The target is CutA, a bacterial divalent-cation tolerance protein. The site on it combines a stretch of strands and their connecting turn, rich in aromatic and acidic side chains, with the end of a helix and the loop that follows. The binder is an antibody Fv.

Target sequence: MSHSTRMLFCTCGDEQEASALAHYLIEEKLAACVNIIPKVQSVYEWNGKVESDTELLLIIKTSKLKLQSLKDAIKQKHSYDSPELISFKIDDGLPEYLSWIEAQTK

Starting Fv: VH: QVQLVQSGAEVKKPGASVKVSCKAFGYTFTKGGIHWVRQAPGQGLEWVGWIRANSGNTNYAQKFQGRVTMTRDTSISTAYMELSRLRSDDTAVYYCARAPVKSNRFDIWGQGTMVTVSS VL: DIQMTQSPSSVSASVGDRVTIACRASESISTLLNWYQQRPGKAPQLLIYAASSLASGVPSRFSGSGSGTDFTLTINSLQPEDFATYYCQQSYEASLTFGGGTKLEIK

In silico complex, binder last:
Amino acid sequence: MSHSTRMLFCTCGDEQEASALAHYLIEEKLAACVNIIPKVQSVYEWNGKVESDTELLLIIKTSKLKLQSLKDAIKQKHSYDSPELISFKIDDGLPEYLSWIEAQTK
Amino acid sequence: QVQLVQSGAEVKKPGASVKVSCKAFGYTFTKGGIHWVRQAPGQGLEWVGWIRANSGNTNYAQKFQGRVTMTRDTSISTAYMELSRLRSDDTAVYYCARAPVKSNRFDIWGQGTMVTVSS
Amino acid sequence: DIQMTQSPSSVSASVGDRVTIACRASESISTLLNWYQQRPGKAPQLLIYAASSLASGVPSRFSGSGSGTDFTLTINSLQPEDFATYYCQQSYEASLTFGGGTKLEIK
Repeated sequence: MSHSTRMLFCTCGDEQEASALAHYLIEEKLAACVNIIPKVQSVYEWNGKVESDTELLLIIKTSKLKLQSLKDAIKQKHSYDSPELISFKIDDGLPEYLSWIEAQTK
Repeated sequence: QVQLVQSGAEVKKPGASVKVSCKAFGYTFTKGGIHWVRQAPGQGLEWVGWIRANSGNTNYAQKFQGRVTMTRDTSISTAYMELSRLRSDDTAVYYCARAPVKSNRFDIWGQGTMVTVSS
Repeated sequence: DIQMTQSPSSVSASVGDRVTIACRASESISTLLNWYQQRPGKAPQLLIYAASSLASGVPSRFSGSGSGTDFTLTINSLQPEDFATYYCQQSYEASLTFGGGTKLEIK
């Protein structure tokens, strides 16, 4: 059985923003589950300088069906100009869990 | 009530220095960057530089290298721009503006500080 | 530095008109282009970021489009409060740069 499930990484700089975004995605059926990993050290370049921040990482599980709507929602609600939002196809997993992701996002 | 409040107008002679302050209210100051933008009378906007409030890292426009210093004091949520060896063509309104983390959009602007350089 | 060229430098229009302002970058900046409105004697205010995203509180009659080097700000159904100077700004790399401005005047 082939599933069309996706996992996305998204970072937030604020605990309340991360929580609000995660709850919104679940409530709107744009994601089945969001894990919030606090205290992620992010190292990046901004205006020609290396910056280091503590951020939060959201690991978002959704379906291909909702992928575009999810990206649009994050773009609209996220505080960054170009928020980190990258998706991966879920190659394999427990079939019951993959089916659950699709069911929660239909 | 997110806002940036700048120090008052300054009149300086050529060769002097000026230090303009920009105090942040209503947001976590260390979660963003402060840009400085100037506007000479009747002219457009000119980027002067940026300071990251958390790290203190800076980037200055080439035109101002060697004459501008940007600093901040996180304990009072205040950014500063000091411009030295002033010339008459430095006469302008100097704005501070906030950019959110990892962005260079200026979503909050200070009211501006007029700096007049005349003999 | 990435040079930003705005056109026209000024435009005369009437309330209710549709106005389009162009901005061109000297090299690709993806969608990292912002628009500001500046009323006389006031600080600039952010209208649009990332080429097409409306800033908080900005009326829907404002829209932005473009990517790469060519960008457009459109004002549909011009209102009296829209008579101001408009600046584009690339947010792609420091040194950040602005367009020369477009003054929108009442006809």

Binder residues carry H: for the heavy chain or L: for the light chain, and target residues have no prefix. Numbering is sequential along each chain and follows no antibody scheme. All structures and changes in binding here are computed, not measured.

In the starting model, CDR-H2 lies against the strands, where H:Trp50 packs against Trp46 and H:Arg52 pairs with Glu51 and Asp53. CDR-H3 spans both parts of the site, with H:Lys102 forming a salt bridge to Glu55 and H:Arg105 another to Asp81. Each mutant is made from, and ranked against, the best design so far, called the parent.

## Mutant 1: L:Ser53 to Arg

With L:Ser53 changed to Arg, the predicted grip on the target tightens. The serine, in CDR-L2, only grazes Lys75. Arginine reaches the end of the helix, hydrogen-bonds to the backbone of Lys75, Gln76 and His78, and rests against Gln76. Helix ends of this kind expose carbonyl oxygens, which probably suit a long, positively charged hydrogen-bond donor. Nearby, L:Leu32 takes over from H:Arg105 in packing against Asp81. This mutant becomes the parent.

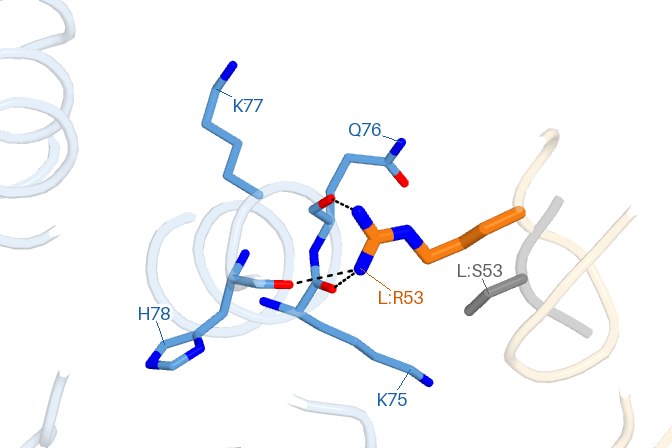
L:Ser53 to Arg, with the old side chain in gray, the new one in orange, and target residues Lys75 through His78 in blue. The close-ups each come from a single predicted structure, whose polar contacts are dashed; some don't hold up in repeat predictions, and the text doesn't count them.

## Mutant 2: H:Ser103 to His

The affinity of the H:Ser103 to His mutant is predicted to stay about level with the parent's. This CDR-H3 serine touches Asp81 and bonds to Trp46 through its backbone. Histidine lies against Ser79 and Tyr80 instead. H:Lys102 and H:Asn104 gain contacts while H:Trp50 and H:Arg52 lose some, so the shifts may cancel. The serine stays.

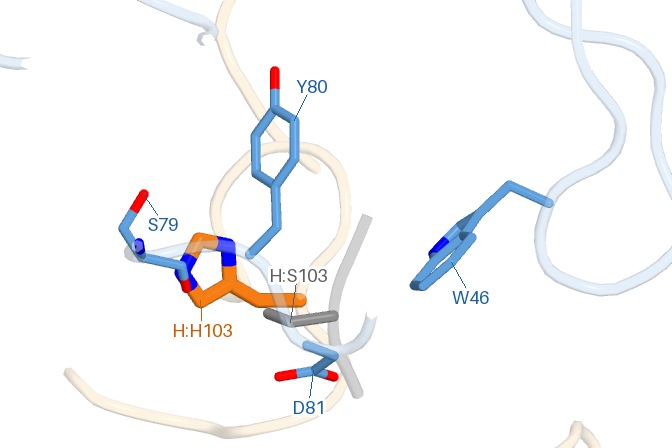
H:Ser103 to His, beside Trp46, Ser79, Tyr80 and Asp81.

## Mutant 3: H:Ser103 to Phe

Applied to this binder, H:Ser103 to Phe is predicted to be detrimental to binding. The mutant cannot be placed reliably on the target, so what replaces the serine's contacts with Trp46 and Asp81 is unknown. A benzene ring may be harder to accommodate than histidine's smaller, polar ring. The change is dropped.

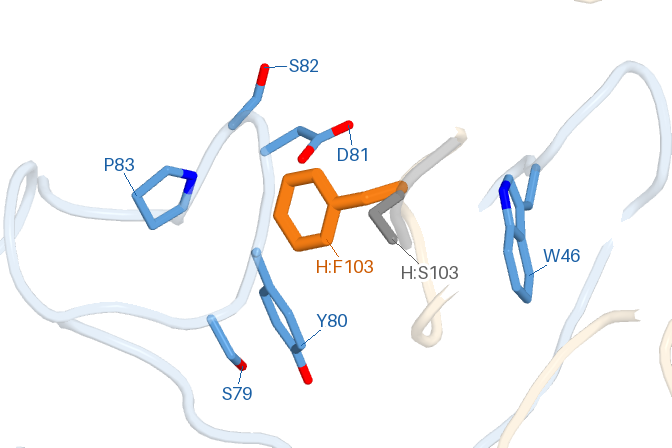
H:Ser103 to Phe, laid onto the parent's pose near Trp46 and Ser79 through Pro83.

## Mutant 4: H:Ala99 to Ser

Set against the parent, H:Ala99 to Ser is computed to be roughly equivalent. At the base of CDR-H3, either residue merely brushes Trp46, so the added hydroxyl appears to have little to do. Elsewhere, H:Ser103 gains a hydrogen bond to the Asp81 backbone and L:Leu32 loses its packing on that residue. Alanine is retained.

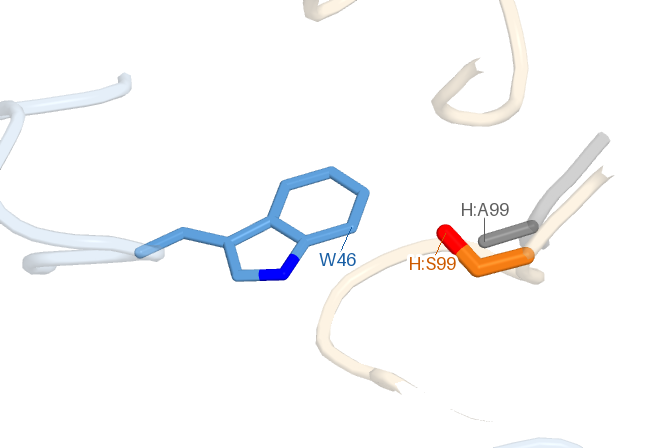
H:Ala99 to Ser, shown with Trp46.

## Mutant 5: H:Arg52 to Lys

H:Arg52 is changed to Lys, and the predicted outcome is an improvement in binding. Lysine preserves the CDR-H2 arginine's salt bridges to Glu51 and Asp53 and its hydrogen bond to Tyr44, but no longer leans on Trp46.

The surroundings adjust. H:Asn104 now packs against Trp46 and H:Lys102 bonds backbone to backbone with Asp81, while H:Ser103 lets go of Trp46 and Asp81 and L:Arg53 stops packing against Gln76. The smaller charged group may let CDR-H3 settle more favorably, though these mixed shifts establish no single cause. The new parent carries both H:Lys52 and L:Arg53.

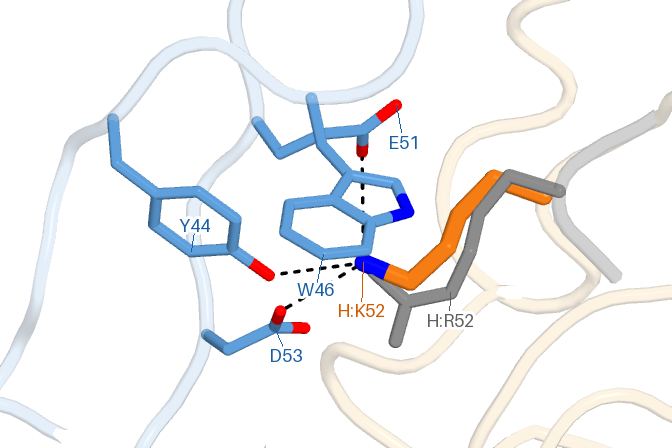
H:Arg52 to Lys, among Tyr44, Trp46, Glu51 and Asp53.

## Mutant 6: H:Val101 to Leu

Changing H:Val101 to Leu tightens the modelled grip on CutA. Both side chains pack against Tyr80 from CDR-H3, but leucine is longer and branches farther from the backbone, which may fit the ring better. H:Lys31 also gains a hydrogen bond to the Thr54 backbone, and L:Arg53 rests against Gln76 again. The leucine is carried forward.

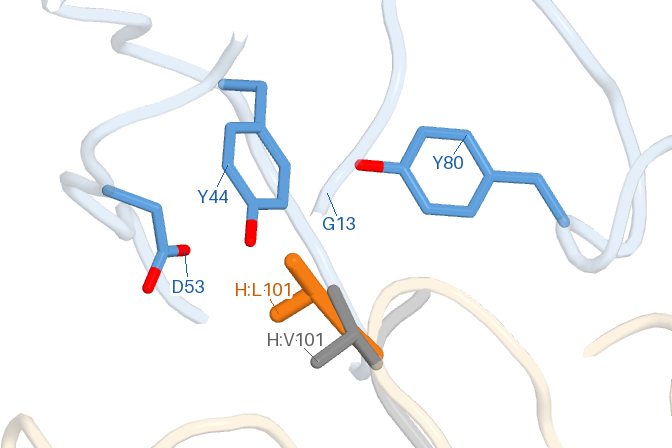
H:Val101 to Leu, with Gly13, Tyr44, Asp53 and Tyr80.

## Mutant 7: L:Arg53 to Ser

When L:Arg53 returns to Ser, predicted affinity sinks far below the parent's. In this parent, arginine bonds to the backbone of Lys75, Gln76 and His78 and lies along Gln76 and Lys77. Serine scarcely reaches Gln76, and H:Arg105 loses its bond to Ser79. New CDR-H3 contacts with Ser79 and Asp53 apparently cannot compensate, so arginine stays.

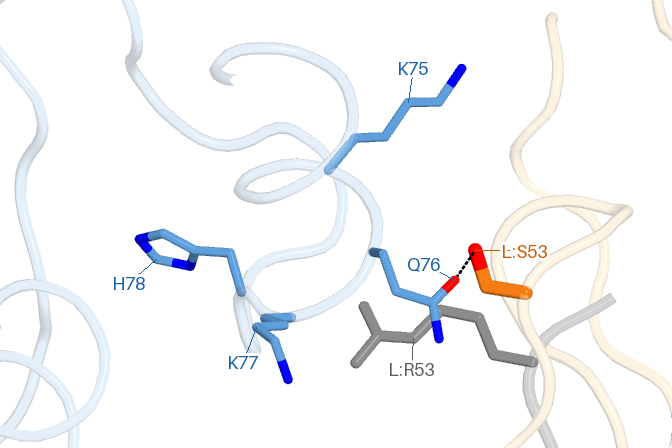
L:Arg53 to Ser, next to Lys75, Gln76, Lys77 and His78.

## Mutant 8: L:Arg53 to Met

L:Arg53 to Met is predicted to be highly detrimental to binding. Methionine is long enough to pack against Lys75 and Gln76, but its uncharged side chain cannot donate arginine's hydrogen bonds. CDR-H3 again picks up contacts with Ser79 and Asp53. The comparison suggests that reach alone is not enough at the helix end, and the parent is kept.

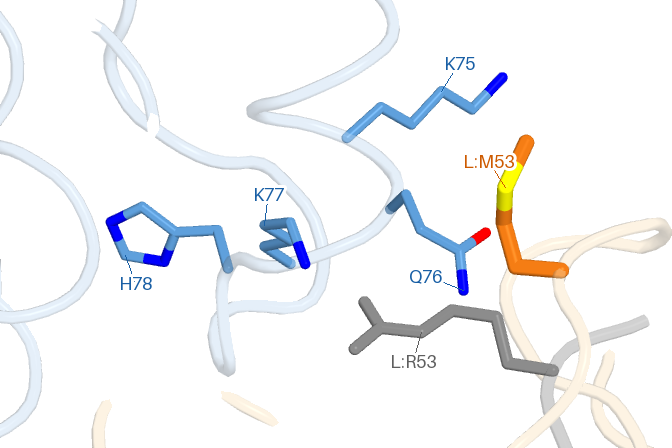
L:Arg53 to Met, alongside Lys75 through His78.

## Mutant 9: H:Ser103 to Arg

Compared with the parent, H:Ser103 to Arg comes out about equal in predicted binding. By now the serine only skims Trp46, Ser79 and Asp81. Arginine hydrogen-bonds to Ser79 and packs along Ser79, Tyr80 and Asp81, but H:Leu101 loses its packing with Tyr80, as does L:Arg53 with Gln76. The new contacts seem to come at the cost of existing ones, and the change is not adopted.

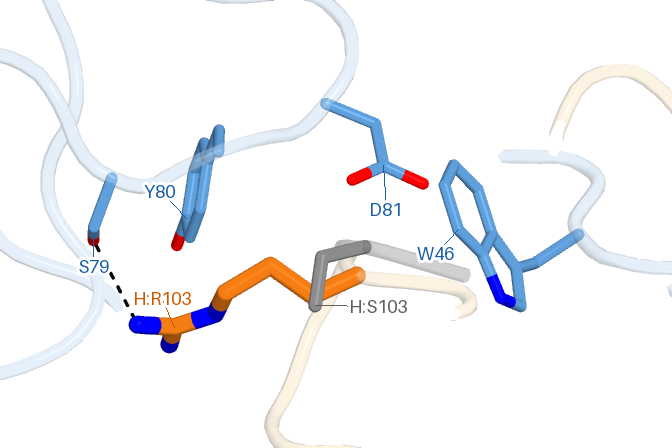
H:Ser103 to Arg, near Trp46, Ser79, Tyr80 and Asp81.

## Mutant 10: L:Arg53 to Asn

L:Arg53 is changed to Asn, and the computed result is a steep decline in binding. Asparagine can donate hydrogen bonds, yet it makes only glancing contact with Lys75 and Gln76, and the bonds to the target backbone disappear. H:Ser103 gains a bond to Asp81. Polarity without arginine's length and charge appears insufficient, so the parent stands.

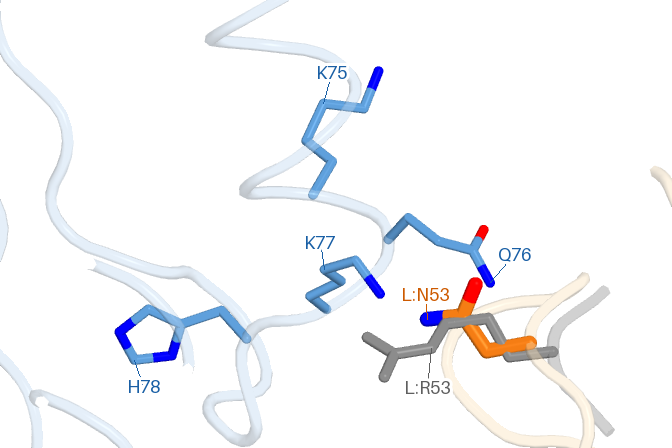
L:Arg53 to Asn, with Lys75, Gln76, Lys77 and His78.

## Mutant 11: H:Lys102 to Tyr

With H:Lys102 changed to Tyr, the predicted grip loosens sharply. The lysine packs against Tyr44 and Tyr80, pairs its charge with Glu55, and shares a backbone hydrogen bond with Asp81. The mutant yields no dependable model of the complex. Tyrosine cannot form the salt bridge, and its ring may crowd a space suited to a slender side chain. Lysine is retained.

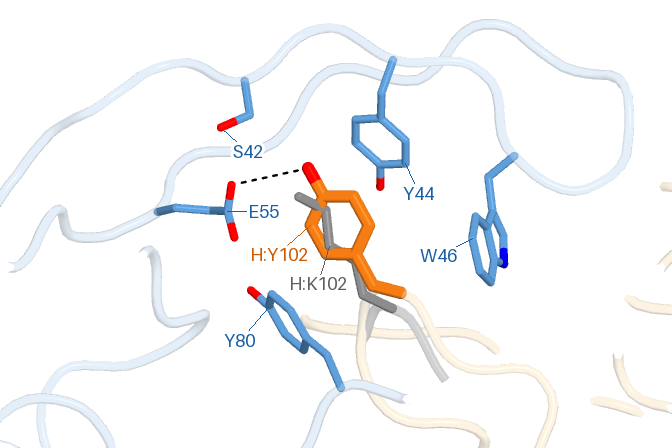
H:Lys102 to Tyr, among Tyr44, Trp46, Glu55 and Tyr80.

## Mutant 12: H:Asn59 to Gly

The H:Asn59 to Gly mutant's affinity is expected to remain close to the parent's. The CDR-H2 asparagine hydrogen-bonds to the Asn47 backbone, whereas glycine makes no lasting contact. H:Asn104 also loses its bond to Trp46. These bonds may be worth little overall, as often happens when water can take their place. The parent is unchanged.

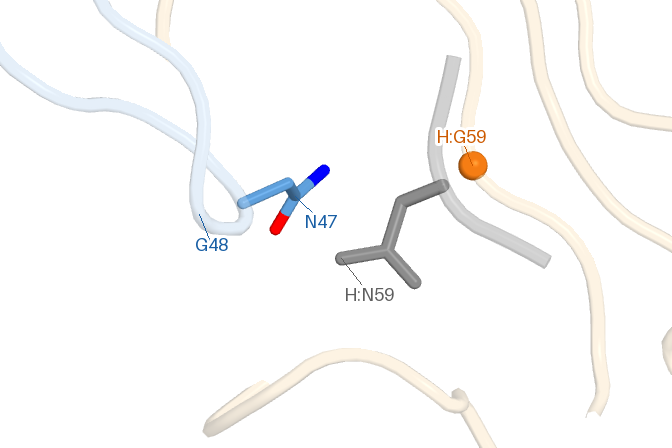
H:Asn59 to Gly, beside Asn47 and Gly48.

## Mutant 13: H:Thr58 to Asp

In this Fv, H:Thr58 to Asp is predicted to be roughly neutral for binding. The backbone at this CDR-H2 position bonds to Lys49 either way, and aspartate adds a salt bridge to the same lysine. The cost of stripping water from the charges may offset their attraction. Threonine stays.

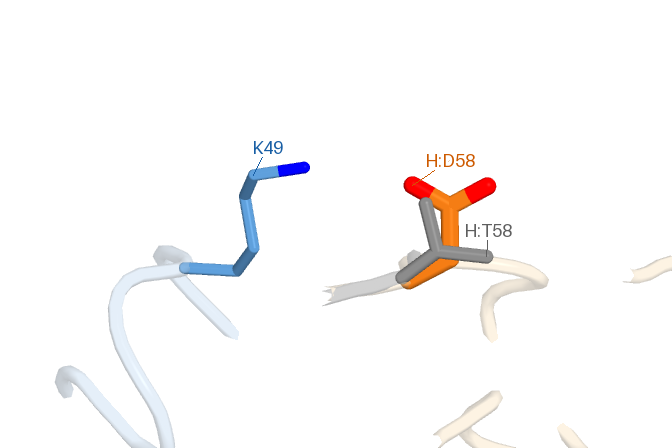
H:Thr58 to Asp, shown with Lys49.

## Mutant 14: H:Leu101 to Ile

Against the parent, the H:Leu101 to Ile mutant is computed to bind far more weakly. Isoleucine still packs against Tyr80 and even adds contact with Gly13, so the contacts do not explain the loss. Like the original valine, it branches right next to the backbone, which might suit this loop less well. Leucine is kept.

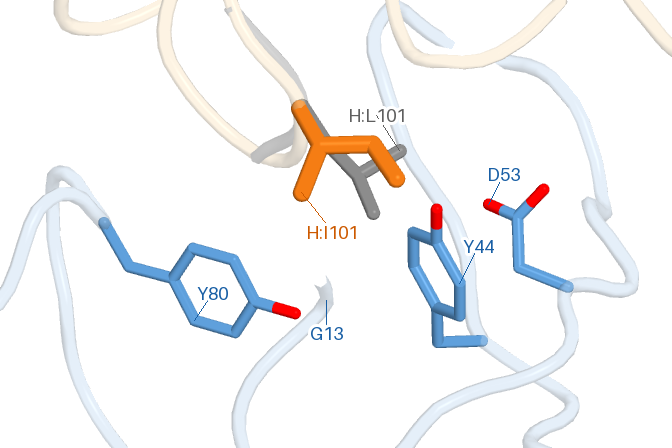
H:Leu101 to Ile, near Gly13, Tyr44, Asp53 and Tyr80.

## Mutant 15: L:Arg53 to Tyr

L:Arg53 is changed to Tyr, and the predicted outcome is a decline in binding. Tyrosine lies against Lys75 and Gln76 without reproducing arginine's bonds to the backbone. H:Pro100 and H:Ser103 gain contacts with the adjoining target loop, while H:Arg105 loses its bond to Ser79. The broad ring may explain why the penalty is milder than with serine, methionine or asparagine. Arginine remains.

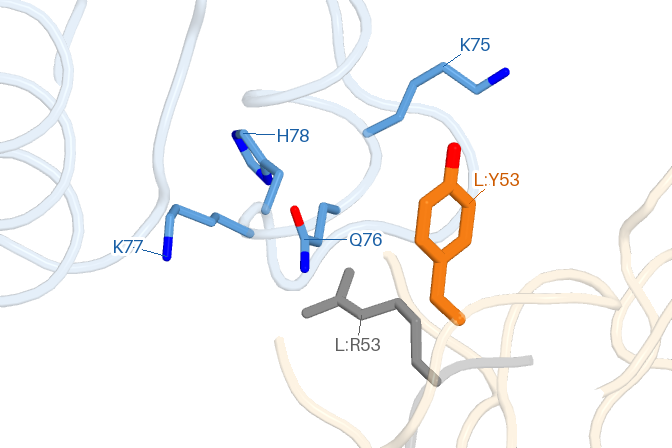
L:Arg53 to Tyr, beside Lys75 through His78.

## Mutant 16: H:Ser103 to Tyr

Changing H:Ser103 to Tyr greatly loosens the predicted grip. The serine sits lightly against Trp46, Ser79 and Asp81, and, as with phenylalanine, no trustworthy pose emerges for the mutant. Since histidine and arginine are tolerated, the difficulty may lie in a rigid six-membered ring more than in size alone. The change is set aside.

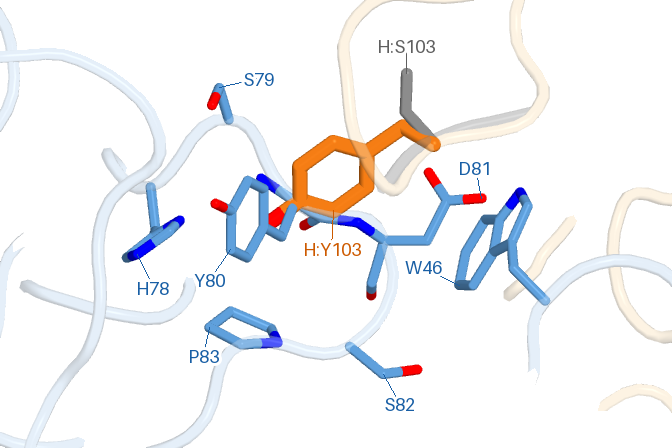
H:Ser103 to Tyr, laid onto the parent's pose near Trp46 and His78 through Pro83.

## The top-ranked design

The best design is mutant 6, which combines L:Ser53 to Arg, H:Arg52 to Lys and H:Val101 to Leu. It is predicted to bind far better than the starting Fv, and its interface is modelled with confidence.

Final Fv: VH: QVQLVQSGAEVKKPGASVKVSCKAFGYTFTKGGIHWVRQAPGQGLEWVGWIKANSGNTNYAQKFQGRVTMTRDTSISTAYMELSRLRSDDTAVYYCARAPLKSNRFDIWGQGTMVTVSS VL: DIQMTQSPSSVSASVGDRVTIACRASESISTLLNWYQQRPGKAPQLLIYAASRLASGVPSRFSGSGSGTDFTLTINSLQPEDFATYYCQQSYEASLTFGGGTKLEIK

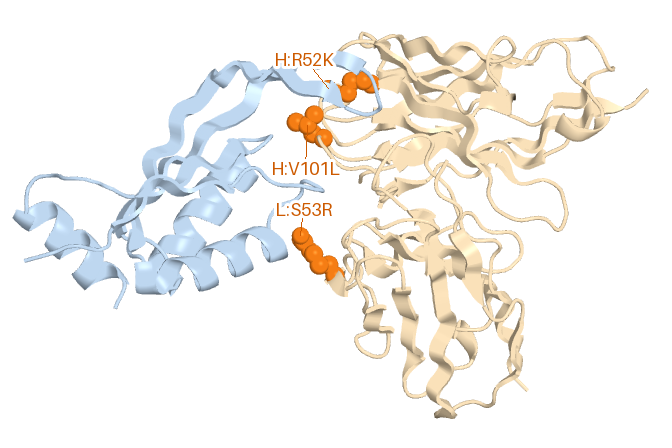
The final complex, with CutA in pale blue, the Fv in pale orange, and the side chains that differ from the start as orange spheres.

## What CutA wants from a binder

The predictions favor long, positively charged side chains matched to particular partners. At L:53 they favor arginine, which reaches the backbone of Lys75, Gln76 and His78 as none of the tested alternatives does. At H:52, facing Glu51 and Asp53, they prefer lysine to arginine. At H:102 they favor keeping lysine, which both packs against Tyr44 and Tyr80 and pairs with Glu55. Beside it, H:101 does best with leucine against Tyr80.

Around these positions, H:Trp50 and H:Asn104 engage Trp46 and Asn47, H:Ser55 and H:Asn57 bond to Glu51, and H:Arg105 pairs with Asp81, although no mutant tests their importance. Positions H:58, H:59 and H:99 appear indifferent to the changes tried, and serine is sufficient at H:103.

The predictions argue against short or uncharged residues at L:53, branching next to the backbone at H:101, tyrosine at H:102, and phenylalanine or tyrosine at H:103. They also give no reason to add a contact for its own sake, since neither a new salt bridge at H:58 nor more packing at H:103 improves expected binding.